The target is a transcobalamin-like C-terminal domain-containing protein from Aspidochirotida, a group of sea cucumbers, and the sequence shown may be only one domain of it. The starting binder is a minibinder of 80 residues. All structures and binding effects described here are computed inferences, not laboratory observations.

Target sequence: MATEDAVVLFTLEVVDLVHGGAPVTYNDVAVKGENLYHAMCQLEAKPGSNFTFQSLLTSYGHYITVINGLSKDDANDNYWTIRIGNLDHWAPVGVDEFYPKQGDKYIFAFTHIKGEHANTVKM

Starting binder sequence: MSEEELLKKLDERLKRLKEKYKDREPKILTKEEVDKAIDRILEAAKKGPEAGLDAVEEIYVETHFRDPQFYRAVIILALQ

Here is the predicted structure of the unmutated complex.
């Protein structure tokens, strides 16, 4: 682990799949040897980015609760999820274990989590 | 069991699983796989909140899908 860390540039997209609207895209988000959580902190601190977020620290790491003023909603089961490349591919780790790769696109998608199959109507 | 107590138990299971399986490659899930995981956890939780946590652990071990925000969201949904 004695190698110099390179700067990684990735695309972060934020989209509201519950209420609709155009995605907000952050191009060339930079991080050097750090996880996605750190990259989000740096993007928020960058003048003019207009990116904001909130999290809770838990025993497993950070839980993302708000992005750009849109808060999770337990009453309606609306939560932030992470996708890789497209909306069909769900990120396998949380933000503390997520290390961005050069040129990738990651999507925070505000998503209605529902178990329609578990609530199937029966006769 | 209260939501706070259940989520604390979930968080501790996820922390233990993360350490135990740190050498395994995590898996990207498709929407179909996610829907199946949701339904499996919700069905198990009908037997009680601990059964819901057991299902989370089974899915974690079987798939190495480790997104804690996902598992937390589904466990909260199971309480309804």
């Amino acid at each position: 682990m004695a190698t110099e860390d390179a700067v990684v540039l990735f695309t972060l997209e934020v989209v509201d799949l519950v209420h609709g609207g155009a995605p907000v895209t952050y191009n060339d988000v930079a991080v050097k040897g750090e996880n996605l959580y750190h990259a989000m902190c740096q993007l928020e601190a960058k003048p003019g980015s207009n990116f904001t977020f909130q999290s809770l620290l838990t025993s497993y790491g950070h839980y993302i609760t708000v992005i750009n003023g849109l808060s999770k909603d337990d009453a309606n089961d609306n939560y932030w999820t992470i996708r890789i490349g497209n909306l069909d591919h769900w990120a396998p780790v949380g933000v503390d274990e997520f290390y961005p790769k050069q040129g990738d696109k990651y999507i925070f998608a505000f998503t209605h989590i529902k178990g329609e199959h578990a609530n199937t109507v029966k006769m | 069991m209260s939501e706070e107590e259940l989520l604390k138990k979930l968080d501790e299971r996820l922390k233990r699983l993360k350490e135990k399986y740190k050498d395994r490659e995590p898996k990207i899930l498709t929407k179909e796989e996610v829907d199946k995981a949701i339904d499996r956890i919700l069905e198990a939780a009908k037997k009680g909140p601990e059964a819901g946590l057991d299902a989370v652990e089974e899915i974690y071990v079987e798939t190495h899908f480790r997104d804690p925000q996902f598992y937390r969201a589904v466990i909260i949904l199971a309480l309804q």

The site on the target has three parts. Strand residues Tyr63 and Tyr79, with Tyr60 in a neighboring loop, offer aromatic surface. The loop from Leu87 to Gly94 adds Trp90, Pro92 and Val93, along with exposed backbone. Charged residues, including Asp74, Asp77, Glu97, Lys114 and Glu116, lie among and around these. In the starting model, the binder meets this site with helix 1, the loop before helix 2, helix 2 itself, the loop before helix 4, and helix 4.

### Design 1: positions 12, 42 and 69

Q: The binder takes Glu12→Asp/Leu42→Tyr/Gln69→Glu, on helices 1, 2 and 4. One swap shortens an acid, one adds an aromatic ring, and one turns a neutral side chain negative. Does the group help?

A: Predicted binding is reduced, so the starting design remains the current lead. Binder Gln69 touches target Tyr63 and Ile64, and its side chain hydrogen-bonds to the backbone of Ile64 and Trp80; Glu69 keeps only the contact with Tyr63. Tyr42 gains His117 in place of a faint touch on Gly115, while Asp12 loses a slight contact with Ser59. An unpaired negative charge against Tyr63 may be part of the cost, but the three swaps cannot be separated.

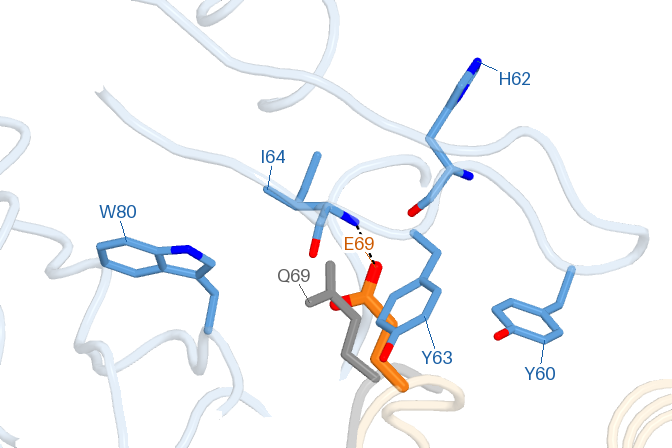
Close-up of Gln69→Glu near target residues Tyr60, His62, Tyr63, Ile64 and Trp80, with the old side chain gray, the new one orange and the target's residues blue. In every panel, a dashed line is a polar contact in that particular model; the text follows the consensus of the predictions, so the two can differ.

### Design 2: positions 26, 66 and 80

Q: Pro26→Ile/Arg66→Phe/Gln80→Tyr changes two loops and the binder's C-terminal end, making all three places bulkier or more hydrophobic. What follows?

A: The modelled interface deteriorates badly, and the current lead stays. Before the swaps, Pro26 rests against target Pro92 and Val93, Arg66 pairs backbone to backbone with Pro92 and also touches Val93, and Gln80 hydrogen-bonds to Asp77 and to the backbone of Asp74. Afterwards the model cannot place the binder reliably, so there are no new contacts to reason from, and no single swap can be blamed.

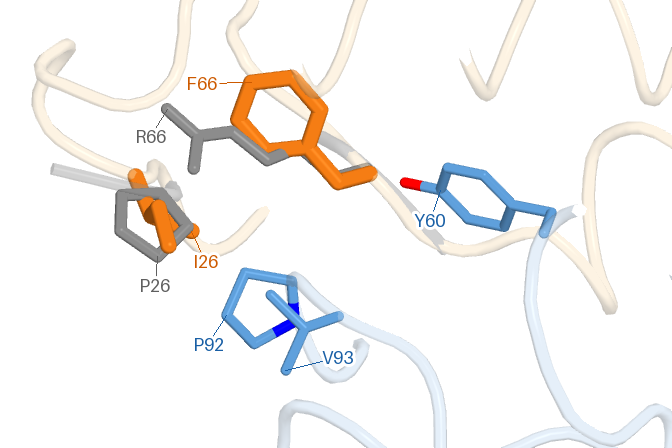
Close-up of Arg66→Phe and Pro26→Ile near target residues Tyr60, Pro92 and Val93.

### Design 3: position 42

Q: Leu42→Glu puts a negative charge on helix 2, where the binder has a hydrophobic side chain. Is the charge useful?

A: Predicted binding is essentially unchanged, and the current lead is kept. Leu42 makes only a marginal contact with target Gly115, whereas Glu42 forms a salt bridge with Lys114. Opposite charges explain the new contact. Perhaps it adds little because both partners give up favorable contact with water to make it.

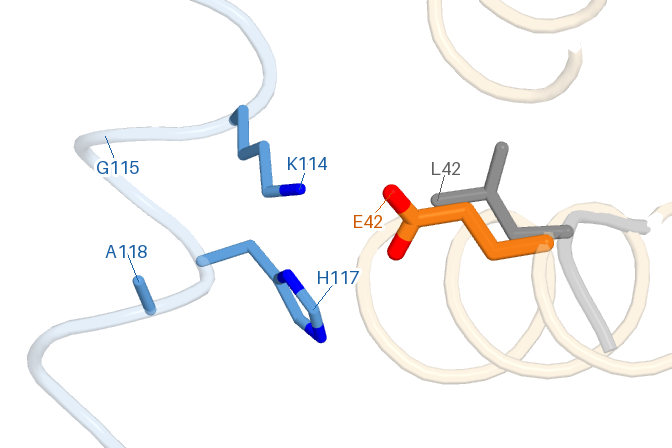
Close-up of Leu42→Glu near target residues Lys114, Gly115, His117 and Ala118.

### Design 4: positions 14, 29 and 39

Q: Leu14→Ile/Leu29→Arg/Asp39→Thr touches helix 1, the loop before helix 2, and helix 2. The first swap is conservative; the others change charge. How does the group fare?

A: This design ranks far lower, and the current lead holds. The contacts do not explain such a large drop. Ile14 still lies against target Tyr60, as Leu14 does, and Arg29 keeps the backbone pairing with Trp90. Thr39 loses only faint contacts around Gly115 to Ala118. The harm may come from something the contacts do not show, and it cannot be assigned to one swap.

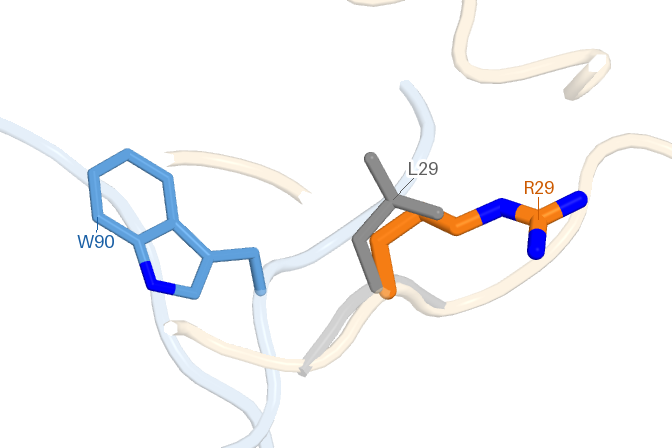
Close-up of Leu29→Arg near target residue Trp90.

### Design 5: position 30

Q: Thr30→Tyr places a large aromatic side chain in the loop just before helix 2. Does the extra size pay?

A: The swap is predicted to leave binding about where it was, so the current lead does not change. Thr30 grazes target Asp88 and Trp90; Tyr30 settles against His89. Binder Phe70 also gains contact with Trp90, but the backbone of Lys31 loses one of its hydrogen bonds to Asp88. The new aromatic contact and the lost bond may roughly cancel.

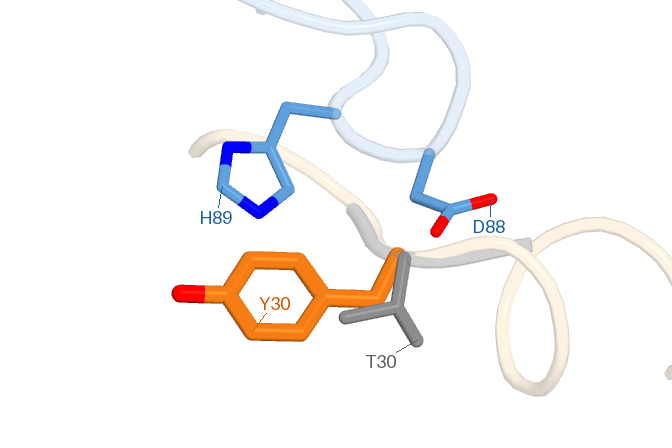
Close-up of Thr30→Tyr near target residues Asp88 and His89.

### Design 6: position 30

Q: Thr30→Ser goes the other way at the same loop position, keeping the hydroxyl but trimming a methyl group. Is so small a swap neutral?

A: The predicted effect is probably negative, though this is uncertain, and the current lead stays in place. Ser30 keeps the same light contacts with target Asp88 and Trp90, and binder Ile38 even gains contact with Ile113. The contacts therefore give no reason for a decline.

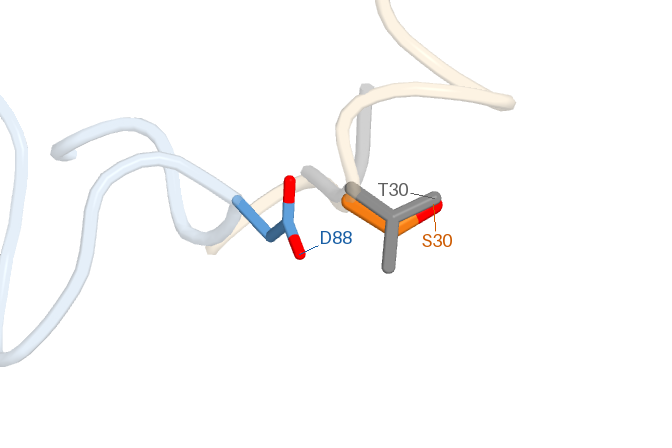
Close-up of Thr30→Ser near target residue Asp88.

### Design 7: positions 26, 65 and 72

Q: Pro26→Glu/Phe65→Tyr/Arg72→Ser adds a charge in one loop, a hydroxyl in another, and a much shorter side chain on helix 4. Does the combination work?

A: It is predicted to weaken binding greatly, and the current lead survives. Yet many contacts remain. Glu26 still touches target Pro92 and Val93, and Tyr65 keeps Trp90 and Pro92 while adding Ala91, including a hydrogen bond to its backbone. Ser72 swaps Arg72's contact with Tyr63 for a hydrogen bond to Tyr60. One Lys31 backbone bond to Asp88 and the Gln80 bond to Asp77 disappear. These losses look too small to account for the result, and the swaps are not isolated.

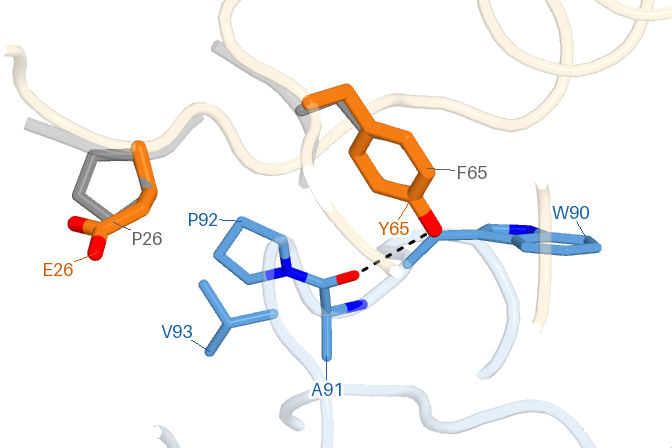
Close-up of Phe65→Tyr and Pro26→Glu near target residues Trp90, Ala91, Pro92 and Val93.

### Design 8: position 12

Q: Glu12→Arg reverses the charge of a side chain on helix 1. Does the target notice?

A: Hardly: predicted binding is unchanged, and the current lead remains. Glu12 only skims target Ser59, and Arg12 has no lasting contact with the target. A side chain with so little to lose probably sits at the edge of the interface, where even a reversed charge matters little.

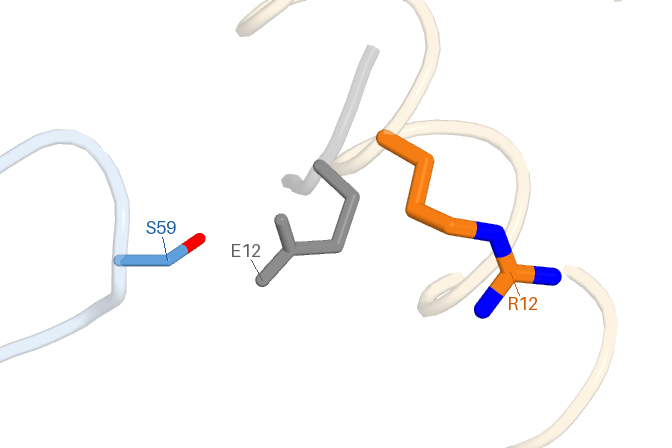
Close-up of Glu12→Arg near target residue Ser59.

### Design 9: position 73

Q: Ala73→Gln lengthens a very small side chain on helix 4 and makes it polar. Is there a use for the added reach?

A: The swap is predicted to strengthen binding, and this design becomes the current lead. Ala73 touches only target Tyr79. Gln73 lies against both Tyr63 and Tyr79 and hydrogen-bonds to Tyr63. Being longer and polar, it can probably exploit both the surface and the hydrogen-bonding ability of the tyrosines. Elsewhere, binder Ile38 gains Ile113 and Phe65 gains Ala91.

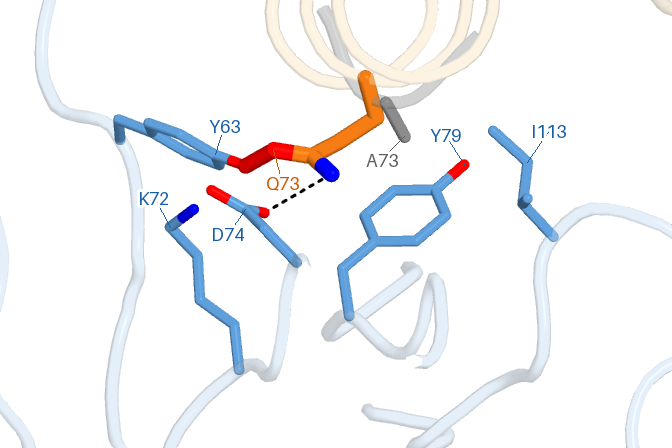
Close-up of Ala73→Gln near target residues Tyr63, Lys72, Asp74, Tyr79 and Ile113.

### Design 10: position 28

Q: Ile28→Phe replaces a branched hydrophobic side chain with an aromatic one in the loop before helix 2. Is bigger better?

A: This design ranks lower, and the Gln73 design stays the current lead. Ile28 touches target Ile84, His89 and Pro92, but Phe28 keeps only His89. Both side chains are hydrophobic, so size and shape are the likelier issue: the larger ring may not fit the space that isoleucine fills.

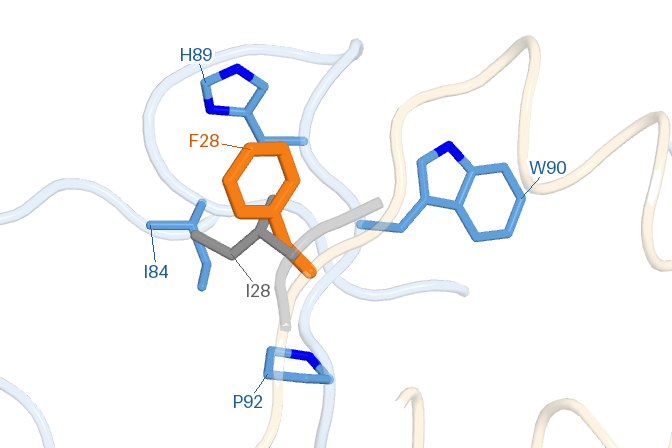
Close-up of Ile28→Phe near target residues Ile84, His89, Trp90 and Pro92.

### Design 11: position 67

Q: Asp67→Thr removes a negative charge from the loop before helix 4 but keeps a side chain able to hydrogen-bond. What changes?

A: Predicted binding stays level, and so does the current lead. Asp67 pairs through its backbone with target Pro92 and rests on Val93. Thr67 keeps that pairing, and its side chain adds hydrogen bonds to the backbone of Ala91, Pro92 and Val93. Meanwhile Phe65 loses Ala91, and Gln69 loses its bonds to the backbone of Ile64 and Trp80. Local gains may be offset by these losses nearby.

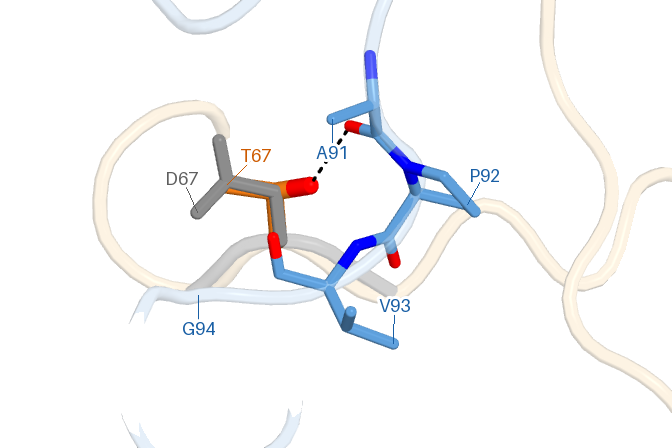
Close-up of Asp67→Thr near target residues Ala91, Pro92, Val93 and Gly94.

### Design 12: position 77

Q: Leu77→Lys puts a positive charge near the end of helix 4, facing a part of the target that includes the acidic residue Asp77. Is this a good match?

A: The predicted effect is negative, and the current lead is retained. Binder Leu77 touches target Asp77 and Lys114. Lys77 forms a salt bridge with Asp77, contacts Ile113 and hydrogen-bonds to its backbone, but loses Lys114. Binder Gln80 also loses its hydrogen bond to Asp77. The new charge may simply compete with Gln80 for the same acid, at the expense of a hydrophobic contact.

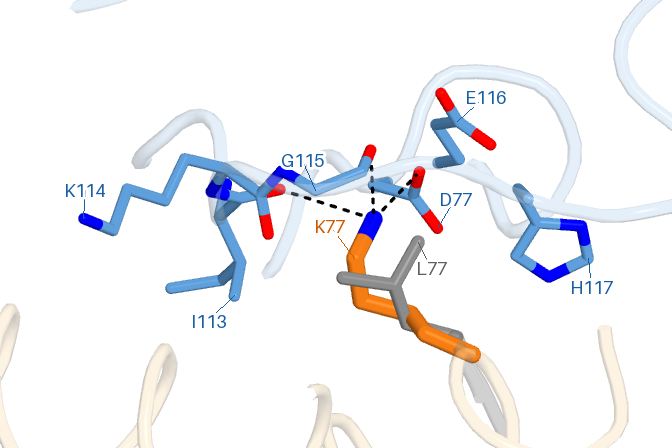
Close-up of Leu77→Lys near target residues Asp77, Ile113, Lys114, Gly115, Glu116 and His117.

### Design 13: position 69

Q: Gln69→Phe exchanges a polar side chain at the start of helix 4 for an aromatic one. Is that worth the loss of hydrogen bonding?

A: Predicted binding is improved, and this design takes over as the current lead. Gln69 touches target Tyr63 and hydrogen-bonds to the backbone of Ile64 and Trp80. Phe69 gives up those bonds but lies against Tyr60, His62 and Tyr63. A hydrophobic ring among aromatic side chains is a natural match, which plausibly outweighs the lost polar contacts.

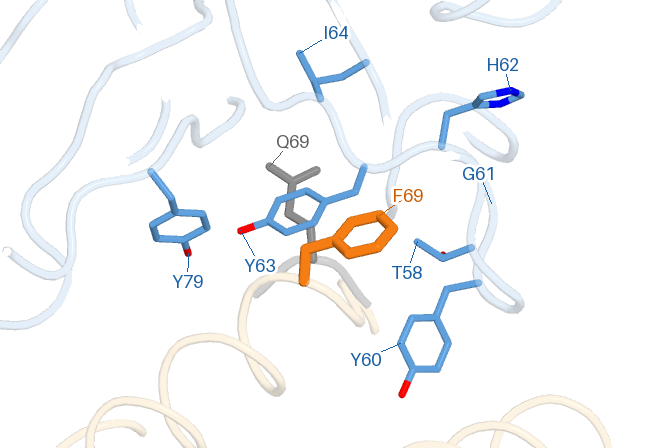
Close-up of Gln69→Phe near target residues Thr58, Tyr60, Gly61, His62, Tyr63, Ile64 and Tyr79.

### Design 14: positions 31, 66 and 79

Q: Lys31→Gln/Arg66→Met/Leu79→Asn removes two positive charges, one on helix 2 and one in the loop before helix 4, and makes a helix 4 side chain polar. Where does this lead?

A: The modelled interface improves, and this design becomes the current lead. Gln31 keeps the backbone bonds to target Asp88, adds side-chain hydrogen bonds to Arg83 and Trp90, and touches Asp88 and Trp90, though Lys31's contact with Glu116 goes. Met66 keeps its backbone pairing with Pro92, and position 79 has no lasting target contact either way. A neutral side chain may suit the space beside Arg83 better than lysine, but the three swaps are never separated, so the credit stays shared.

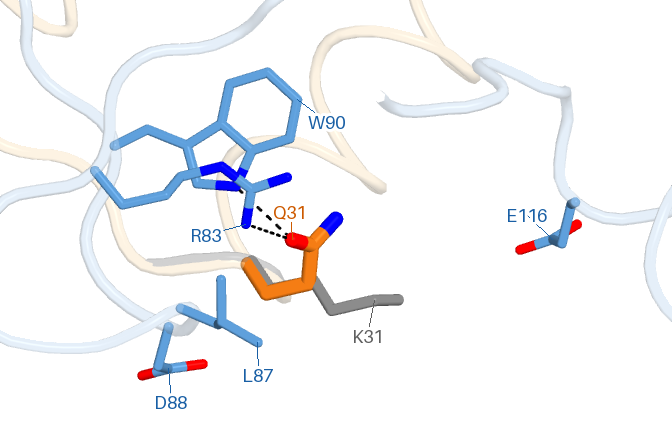
Close-up of Lys31→Gln near target residues Arg83, Leu87, Asp88, Trp90 and Glu116.

### Design 15: position 39

Q: Asp39→His removes an acid from helix 2, close to the target's Glu116. Does the interface depend on it?

A: Apparently not: predicted binding holds steady, and the current lead is unchanged. Asp39 touches Glu116 and hydrogen-bonds to its backbone, while His39 makes no stable contact. Binder Gln73 also loses its touch on Tyr63 and its bond to Asp74. Asp39's contact may be worth little because its negative charge sits near another one.

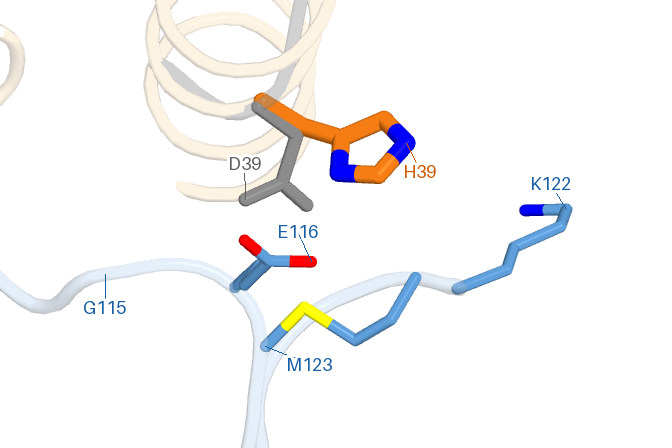
Close-up of Asp39→His near target residues Gly115, Glu116, Lys122 and Met123.

### Design 16: position 39

Q: Asp39→Lys reverses the charge at this same position. Might a positive side chain find Glu116?

A: It does not in the model, and this design ranks level with the current lead, which stays. Lys39 loses Asp39's contacts with target Glu116 without replacing them. Gln73 again loses Tyr63 and Asp74, and binder Leu77 loses Lys114. Opposite charge alone seems not to secure a contact here.

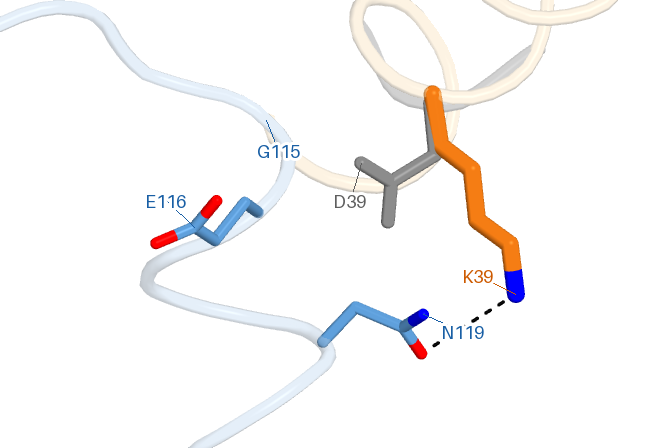
Close-up of Asp39→Lys near target residues Gly115, Glu116 and Asn119.

### Design 17: position 60

Q: Tyr60→Trp enlarges an aromatic side chain on the binder's helix 3. Can it matter to the target?

A: No clear change in binding is predicted, and the current lead stands. Neither binder Tyr60 nor Trp60 has a lasting target contact, which fits the result. Small shifts appear elsewhere: binder Arg72 comes near target Lys72, an unfavorable pairing of like charges, and Asp67 loses Val93.

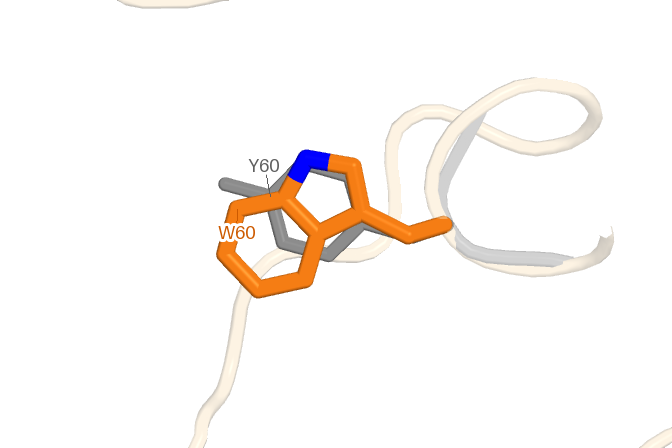
Close-up of Tyr60→Trp, with no target residue close enough to be drawn.

### The best design

The overall best is the design carrying Lys31→Gln, Arg66→Met, Gln69→Phe, Ala73→Gln and Leu79→Asn together. It is predicted to bind far better than the starting design, and its modelled interface is confident.

Final binder sequence: MSEEELLKKLDERLKRLKEKYKDREPKILTQEEVDKAIDRILEAAKKGPEAGLDAVEEIYVETHFMDPFFYRQVIILANQ

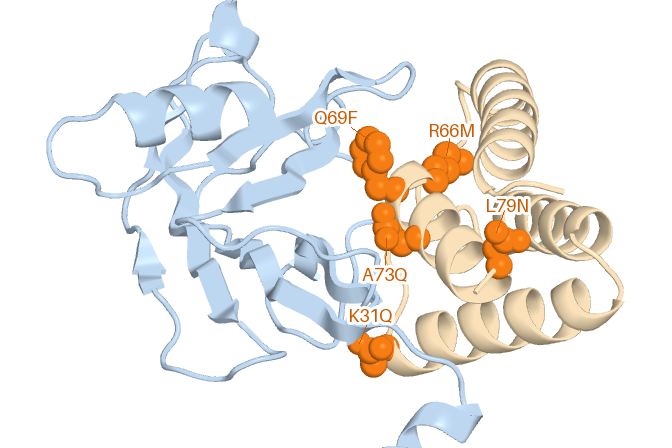
The whole final complex, with the target pale blue, the binder pale orange, and the side chains that differ from the start as orange spheres.

### What this target wants from a binder

The predictions favor a helix 4 that meets the target's tyrosines with matched chemistry. Position 69 wants an aromatic side chain against Tyr60, His62 and Tyr63, and position 73 a long polar one reaching Tyr63 and Tyr79. These are the clearest lessons, since each swap is tested alone. Position 77 favors leucine over lysine, despite the acid nearby.

Around the loop from Leu87 to Gly94, position 28 favors isoleucine over phenylalanine. Glutamine at 31 looks promising beside Arg83, Asp88 and Trp90, but it arrives with two other swaps. Backbone pairing from positions 29, 31, 66 and 67 recurs in the models. Keeping Pro26 is prudent, as both groups that change it fall far behind, though neither isolates it. On helix 1, Asp11 and Leu14 meet Tyr60 and Lys18 pairs with Glu97; these contacts persist in the best design, but no swap tests them singly.

Positions 12, 39, 42, 60 and 67 tolerate the single swaps tried, so they offer freedom rather than clear gains. What to avoid is counting contacts as if each were a benefit: new salt bridges at 42 and 77 bring no predicted improvement, while Phe69 gains despite losing hydrogen bonds.